# Side-chain swaps in a minibinder against DsrE

The target is the sulfur reduction protein DsrE from Ignatzschineria, or possibly one domain of it.

Target sequence: MFKLVIHISDKNLWQNAINNAHNTIKALHGSFDIRVIANGNAVQGYLDPEIRQKITDISHPNLQFIACNNSLVGQNITKEALNPADAKVTNIHIVPVAIIAIVEAQHEGFGYIKP

Starting binder sequence: GALDKERLREIKRRLEEYKERYERAGFKAGPGDEAFLREMYEEIRELARKNLEDEDARRFVLAGLEIAMDEISDKYETASALITLTEKILRELS

Predicted starting complex, target first:
């Protein structure tokens, strides 16, 4: 099983992170688990309609998009803004602390890249 | 030992006070914040290396400390990670 965490902390690098996830999935023929974990100002990318559509377009059951709760709170982003009830977009998962979620993934055997 | 647990509890309290101050300042860094967080990192790292017998727990804490310092431009996130790693050391010692 291929396991990868993509850590993004700079909102300007979202296209790189999306490309990394999508190209990895396209190159794989087996099972995978890919986690895109955003902290810092990168969490703002989830509110950008173009970025959110690209994330939704590449959605896969084994590809998760994750936001750091500390970053959301510090930037006044509500859960409702992140995951609107009436929108047809991929759900963004929330973790308390992105850095801890990254280390947890590494402990589970995930590779780590940061665009 | 017992003194090291007390140091870890003090580190946690100082980091929690830092986060509260950071929140009251409108999520803005102040002078000396980076130096403070680096001091906390060094103390936690020392205590982890000294006190954690379980190699998986030690690797977890040391890896988390490195990523937290790489993200030091986000001081609120870094402080949060340092608190969680300190709590993990305390749980391993109880």
């Amino acid at each position: 099983m291929f396991k990868l965490v993509i850590h993004i902390s700079d909102k300007n690098l979202w296209q790189n992170a999306i490309n990394n996830a999508h190209n990895t999935i396209k190159a794989l023929h087996g099972s995978f688990d890919i986690r895109v974990i955003a902290n810092g100002n990168a969490v703002q990318g989830y509110l950008d309609p173009e970025i959110r559509q690209k994330i939704t377009d590449i959605s896969h059951p084994n590809l998760q998009f994750i936001a750091c709760n500390n970053s959301l709170v510090g930037q006044n982003i509500t859960k409702e803004a992140l995951n609107p009830a009436d929108a047809k977009v991929t759900n963004i998962h929330i973790v308390p602390v992105a850095i801890i979620a990254i280390v947890e993934a590494q402990h589970e055997g995930f590779g780590y890249i940061k665009p | 030992g017992a003194l090291d647990k007390e140091r870890l509890r003090e580190i946690k309290r100082r980091l929690e006070e830092y986060k509260e101050r950071y929140e009251r300042a409108g999520f803005k860094a102040g002078p000396g914040d980076e130096a403070f967080l680096r001091e906390m990192y060094e103390e936690i790292r020392e205590l982890a290396r000294k006190n954690l017998e379980d190699e998986d727990a030690r690797r977890f804490v040391l890896a988390g400390l490195e990523i937290a310092m790489d993200e030091i431009s986000d001081k609120y996130e870094t402080a949060s990670a340092l608190i969680t790693l300190t709590e993990k050391i305390l749980r391993e010692l109880s």

Every structure and binding outcome described here is computed, and none comes from a measurement.

Design 1. The binder bearing F27P is predicted to stick to the target far less well than the starting design, which remains the current lead. Binder Phe27 lies in a loop and rests against target Gly74, whereas proline keeps no lasting contact. Binder Asp74 gains a backbone hydrogen bond to target Gly40, and binder Ala68 leaves target Ile99. Proline probably lacks the reach of the aromatic ring and may also distort the loop.

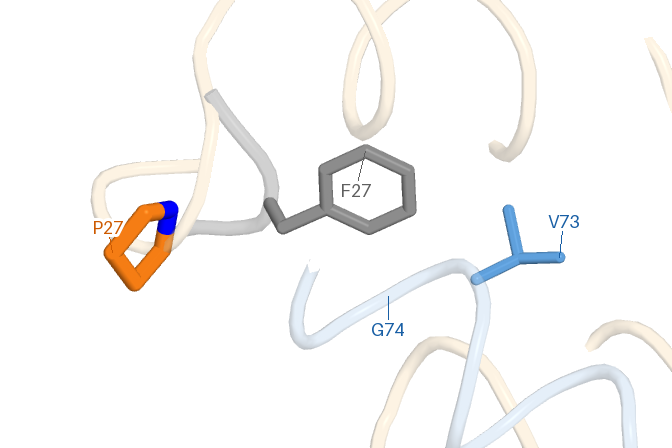
F27P near target Val73 and Gly74, with the old side chain in gray, the new one in orange and target residues in blue. Only one of the repeated predictions is pictured each time, with dashes for its possible hydrogen bonds; some don't hold up in repeat predictions, and the text doesn't count them.

Design 2. The modelled interaction of the E77Y variant loses a great deal of strength against the current lead. Glu77, in binder helix 4, touches target Cys68 and Ile99 and hydrogen-bonds to the backbone of Ala98 and Ile99. With tyrosine, the binder cannot be placed reliably. A carboxylate suits the exposed backbone amides at the start of a helix, an arrangement that a bulky phenol is unlikely to reproduce.

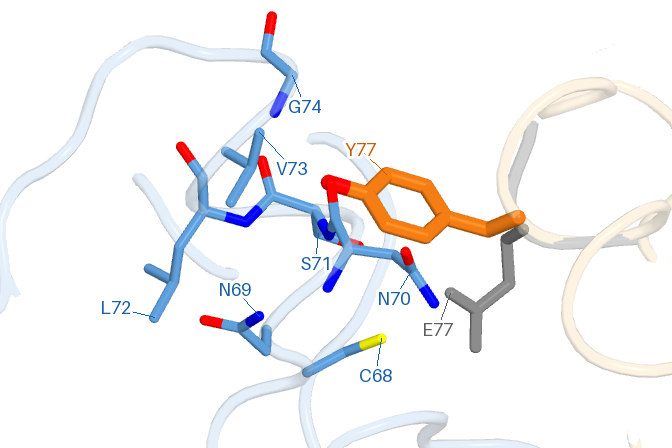
E77Y, overlaid on the earlier design's pose, beside target residues Cys68 through Gly74.

Design 3. A68F is flagged for a large predicted loss of affinity. Ala68, in binder helix 3, sets its methyl group against target Ile99, and the phenylalanine variant has no dependable binding geometry. Although both side chains are hydrophobic, there is probably too little room here for a ring.

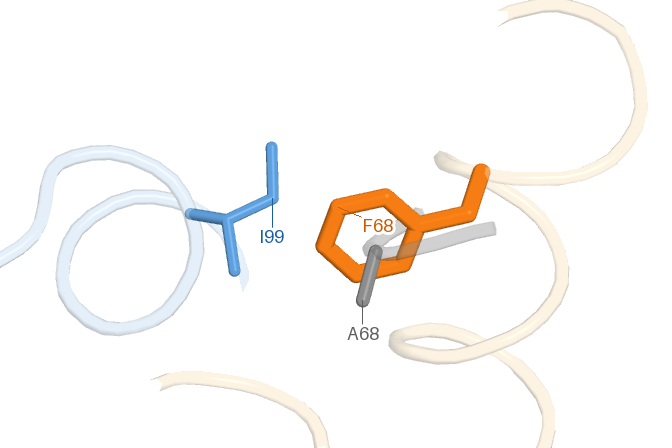
A68F beside target Ile99.

Design 4. Relative to the current lead, E71N is predicted to be detrimental to binding. Glu71, in binder helix 3, touches target His7 and Ile99, hydrogen-bonds to Asn39 and forms a salt bridge with Lys114. The shorter, neutral asparagine retains only Asn39 and Ile99. Binder Asp70 takes over the bridge to Lys114 and binder Asp74 bonds to the backbone of target Gly40, but these contacts apparently do not replace the reach and charge of glutamate.

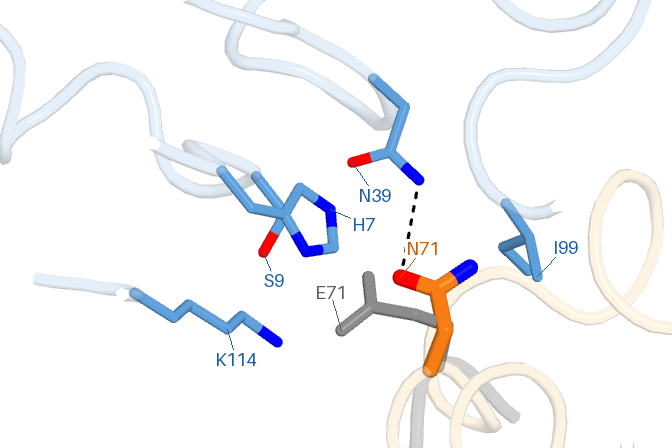
E71N among target His7, Ser9, Asn39, Ile99 and Lys114.

Design 5. In the E66D and T84I double mutant, predicted binding is enhanced, and this design becomes the current lead. Binder position 66, in helix 3, has no persistent target contact with either acid. In helix 4, Thr84 touches target Ile100, and isoleucine extends that contact to Val97. Binder Asp74 also gains a hydrogen bond to target Ser71. A larger nonpolar side chain plausibly suits the aliphatic patch of Val97 and Ile100, but the contributions of the two swaps cannot be separated.

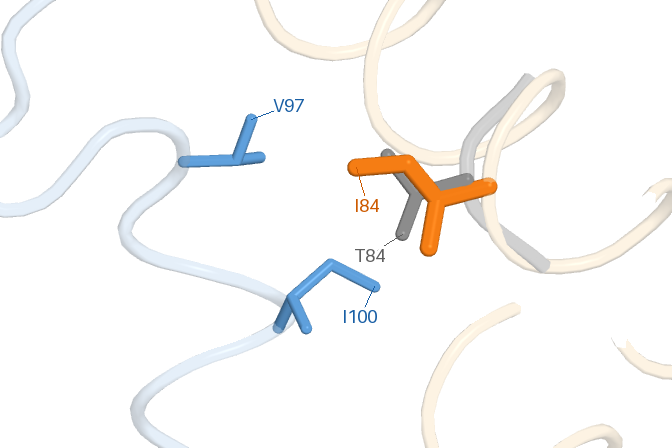
T84I beside target Val97 and Ile100.

Design 6. S80F is expected to weaken binding severely. Ser80, in binder helix 4, hydrogen-bonds to target Asn70. Phenylalanine leans against Asn70 and Val97 but cannot make that bond. Hydrogen bonds from binder Glu71 to target Ser9 and from binder Asp74 to target Ser71 also disappear, suggesting that the ring disturbs the neighboring polar interface.

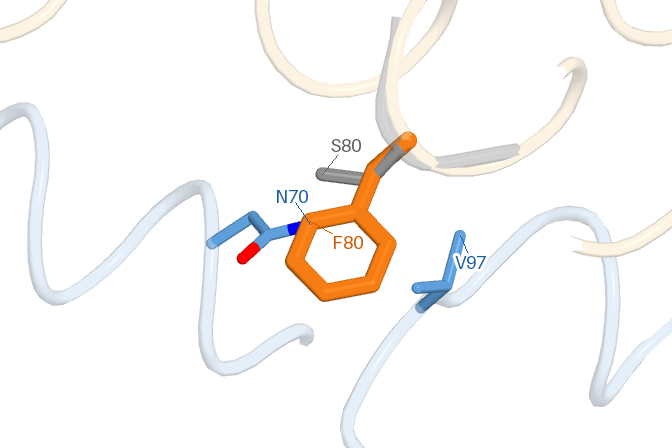
S80F beside target Asn70 and Val97.

Design 7. The binder bearing A81I is predicted to hold the target far more weakly than the current lead does. Ala81, in binder helix 4, lies against target Ile99, and no trustworthy complex emerges with isoleucine. As at binder position 68, the likely explanation is crowding, with a branched side chain preventing the helix from settling close to Ile99.

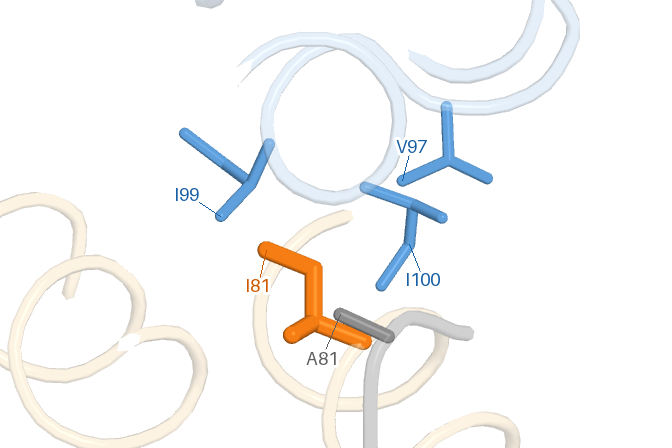
A81I near target Val97, Ile99 and Ile100.

Design 8. The computed interaction of the I67L variant gains strength over the current lead, and the swap is carried forward. Ile67, in binder helix 3, touches target Ile99, while leucine reaches both Ile99 and Ile102. Binder Ala81 additionally meets target Ile100. The two isomers are equal in size, so the benefit probably comes from shape: leucine branches farther from the backbone and may fit the target's hydrophobic helix face more closely.

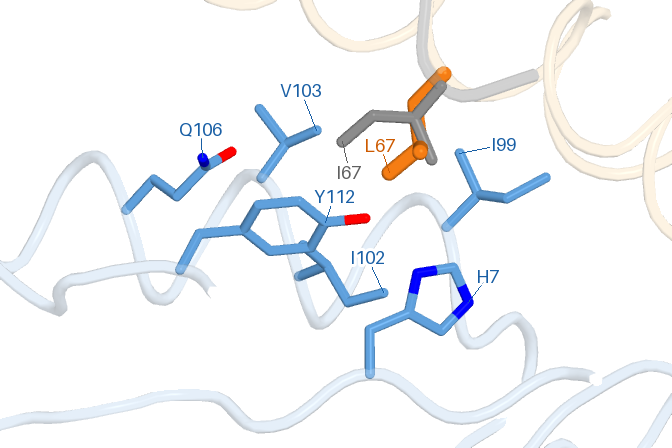
I67L with surrounding target residues, including Ile99, Ile102 and Val103.

Design 9. D74Q is flagged for a predicted gain in affinity and is kept in the current lead. Binder Asp74, in the loop between helices 3 and 4, touches target Gly40 and hydrogen-bonds to Ser71, whereas glutamine only grazes Asn39 and Gly40. Elsewhere, binder Leu67 gains target Val103 and binder Ala68 loses target Ile99. The contacts do not readily explain the improvement, though a longer side chain may let the binder seat slightly differently.

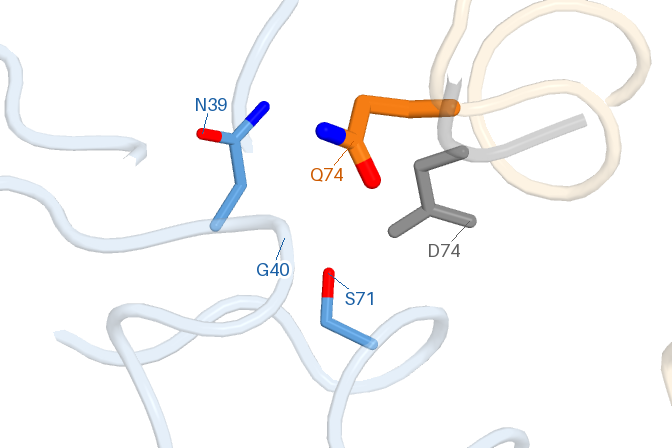
D74Q near target Asn39, Gly40 and Ser71.

Design 10. Relative to the current lead, F27Y is predicted to be neutral for binding and is not adopted. Binder Phe27 now covers target Val73 as well as Gly74, and tyrosine does the same. The ring appears to supply the useful contact, with the hydroxyl adding nothing evident.

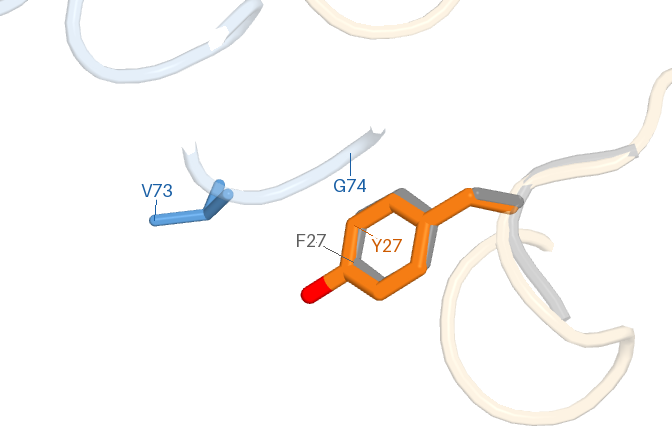
F27Y beside target Val73 and Gly74.

Design 11. In the Y76F and I84V double mutant, predicted binding is preserved, and the current lead stands. Both swaps lie in binder helix 4. Phenylalanine at 76 rests against target Asn70 just as tyrosine does, suggesting that the hydroxyl is dispensable. Valine at 84 keeps target Ile100 but no longer reaches Val97. That contact therefore seems inessential, although the two swaps could offset each other.

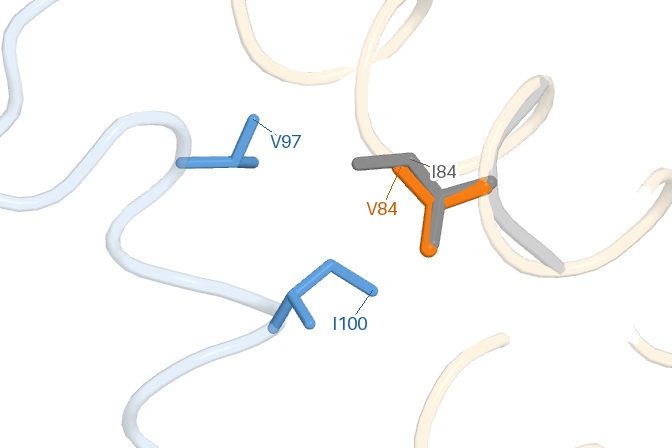
I84V beside target Val97 and Ile100.

Design 12. Together, Q74L and E77K are expected to weaken binding sharply, and the position of the binder becomes uncertain. In the current lead, binder Gln74 only brushes the target. Binder Glu77, however, is surrounded by target Asn39, Cys68, Asn70, Val97 and Ile99, and hydrogen-bonds to Asn39 and the backbone of Ala98 and Ile99. Lysine cannot accept hydrogen bonds from those amides. This makes E77K the likelier cause, consistent with design 2, but a contribution from Q74L is not excluded.

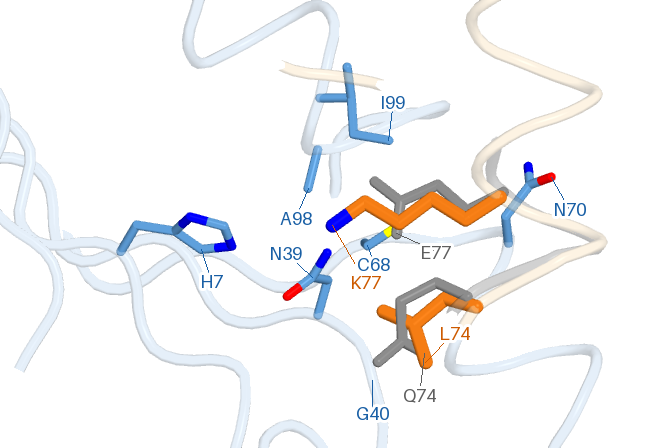
E77K and Q74L, overlaid on the earlier design's pose, near target Asn39, Gly40, Cys68, Asn70, Ala98 and Ile99.

Design 13. The binder bearing D70E is predicted to stick about as well as the current lead, which is retained. Neither acid at this position in binder helix 3 stays in contact with the target. Lengthening the side chain while keeping its charge thus has little to act on.

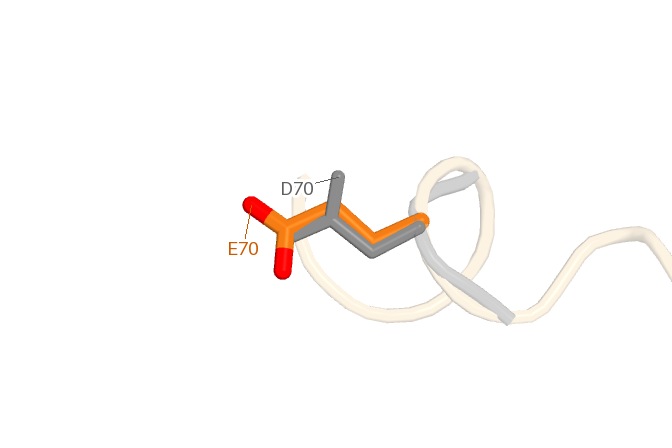
D70E, with no target residue near enough to be drawn.

Design 14. The modelled interaction of the variant carrying E71K and S80D is far weaker than that of the current lead, and no reliable bound arrangement is found. Lysine replaces binder Glu71, the partner of target His7, Asn39, Ile99 and Lys114, so attraction to Lys114 presumably turns into repulsion. Aspartate replaces binder Ser80, putting a charge where a small hydroxyl bonds to target Asn70. Either swap, or both, could be responsible.

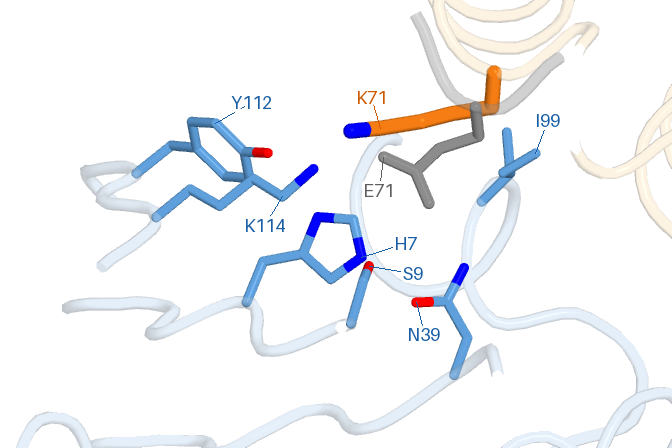
E71K among target His7, Ser9, Asn39, Ile99, Tyr112 and Lys114.

Design 15. D56T is flagged as making little difference to predicted affinity and is not kept. Asp56, in binder helix 3, touches target His107, as does threonine. A negative charge does not appear necessary for this contact.

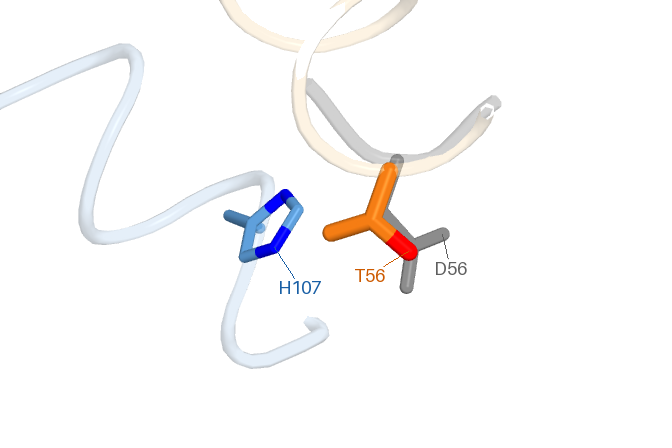
D56T beside target His107.

Design 16. The combination of F27W and D56L is predicted to be neutral for binding, leaving the current lead in place. Tryptophan in the binder loop covers target Val73 and Gly74, like phenylalanine and tyrosine. Leucine at binder position 56 makes only glancing contact with target His107, less than aspartate does. Unless the swaps cancel, both sites appear tolerant, and the larger ring brings no evident benefit.

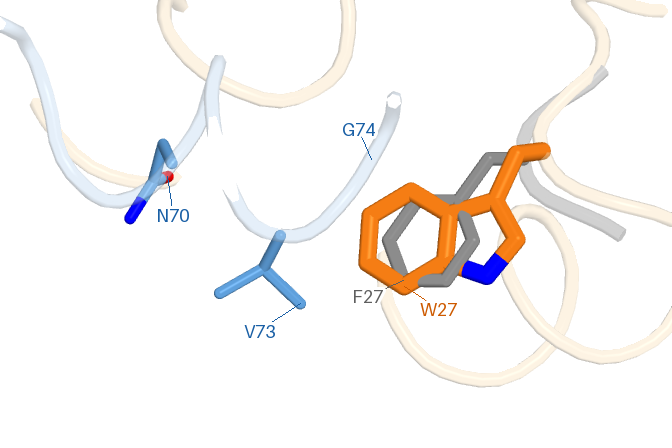
F27W near target Asn70, Val73 and Gly74.

Design 17. In the Q74E mutant, predicted binding is preserved, and glutamine stays. Glutamate in the binder loop rests against target Gly40, where glutamine only skims Asn39 and Gly40, and binder Ala68 regains target Ile99. Because the acid and the amide fare alike, the gain in design 9 more plausibly reflects side-chain length than removal of charge.

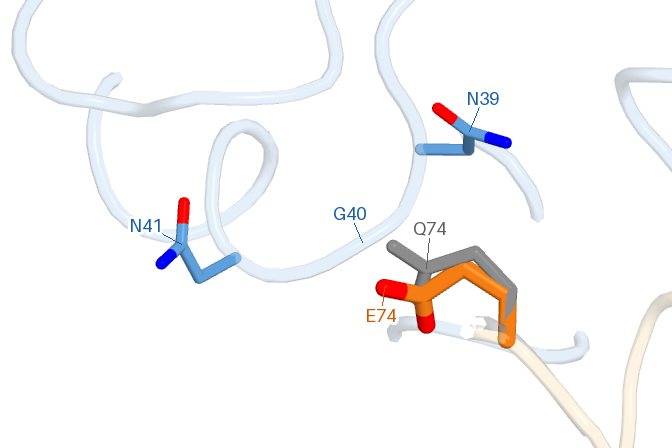
Q74E near target Asn39, Gly40 and Asn41.

Design 18. A63V is expected to leave binding essentially unchanged and is not adopted. Ala63, in binder helix 3, lightly touches target Val103. Valine brushes both Val103 and Gln106, while binder Leu67 loses its contact with Val103. The added bulk seems to redistribute contact without improving the fit.

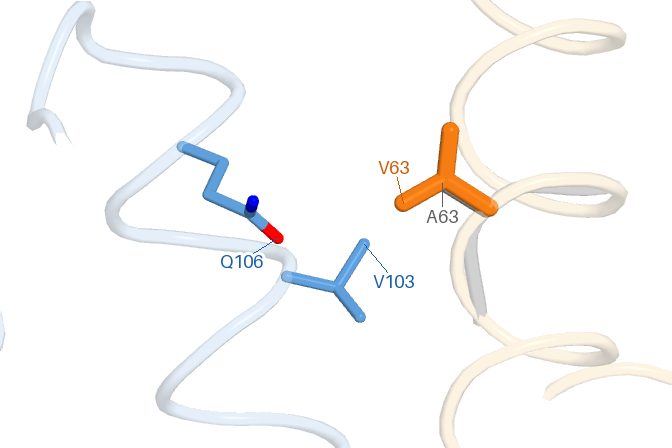
A63V beside target Val103 and Gln106.

The best design overall is design 9, which carries E66D, I67L, D74Q and T84I. It has a confidently modelled interface and is predicted to bind far better than the starting design.

Final binder sequence: GALDKERLREIKRRLEEYKERYERAGFKAGPGDEAFLREMYEEIRELARKNLEDEDARRFVLAGLDLAMDEISQKYETASALIILTEKILRELS

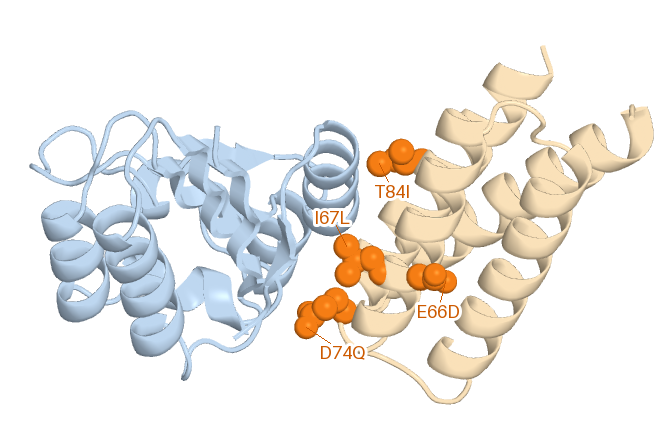
The final complex, with the target in pale blue, the binder in pale orange and side chains that differ from the start as orange spheres.

The predictions favor a binder that fits closely over target Val97, Ile99, Ile100, Ile102 and Val103. On the binder, this means leucine at 67, an aliphatic residue such as isoleucine or valine at 84, and small alanines at 68 and 81. Binder Phe60, against target Val103, Glu104 and His107, and Leu85, against Ile100, extend this surface, although neither is varied here.

The favored polar anchors are binder Glu77, for target Asn39 and the backbone of Ala98 and Ile99; binder Glu71, for target Asn39 and Lys114; and binder Ser80, for target Asn70. Aromatic rings suit binder position 27, over target Val73 and Gly74, and position 76, against Asn70. Glutamine or glutamate is preferred to aspartate at binder position 74, while 56, 63 and 70 tolerate the swaps tried.

The predictions argue against proline at binder position 27, bulky side chains at 68, 77, 80 or 81, and a shorter, neutral residue at 71. Lysine at 71 or 77 and aspartate at 80 also look unfavorable, though each is seen only alongside another swap.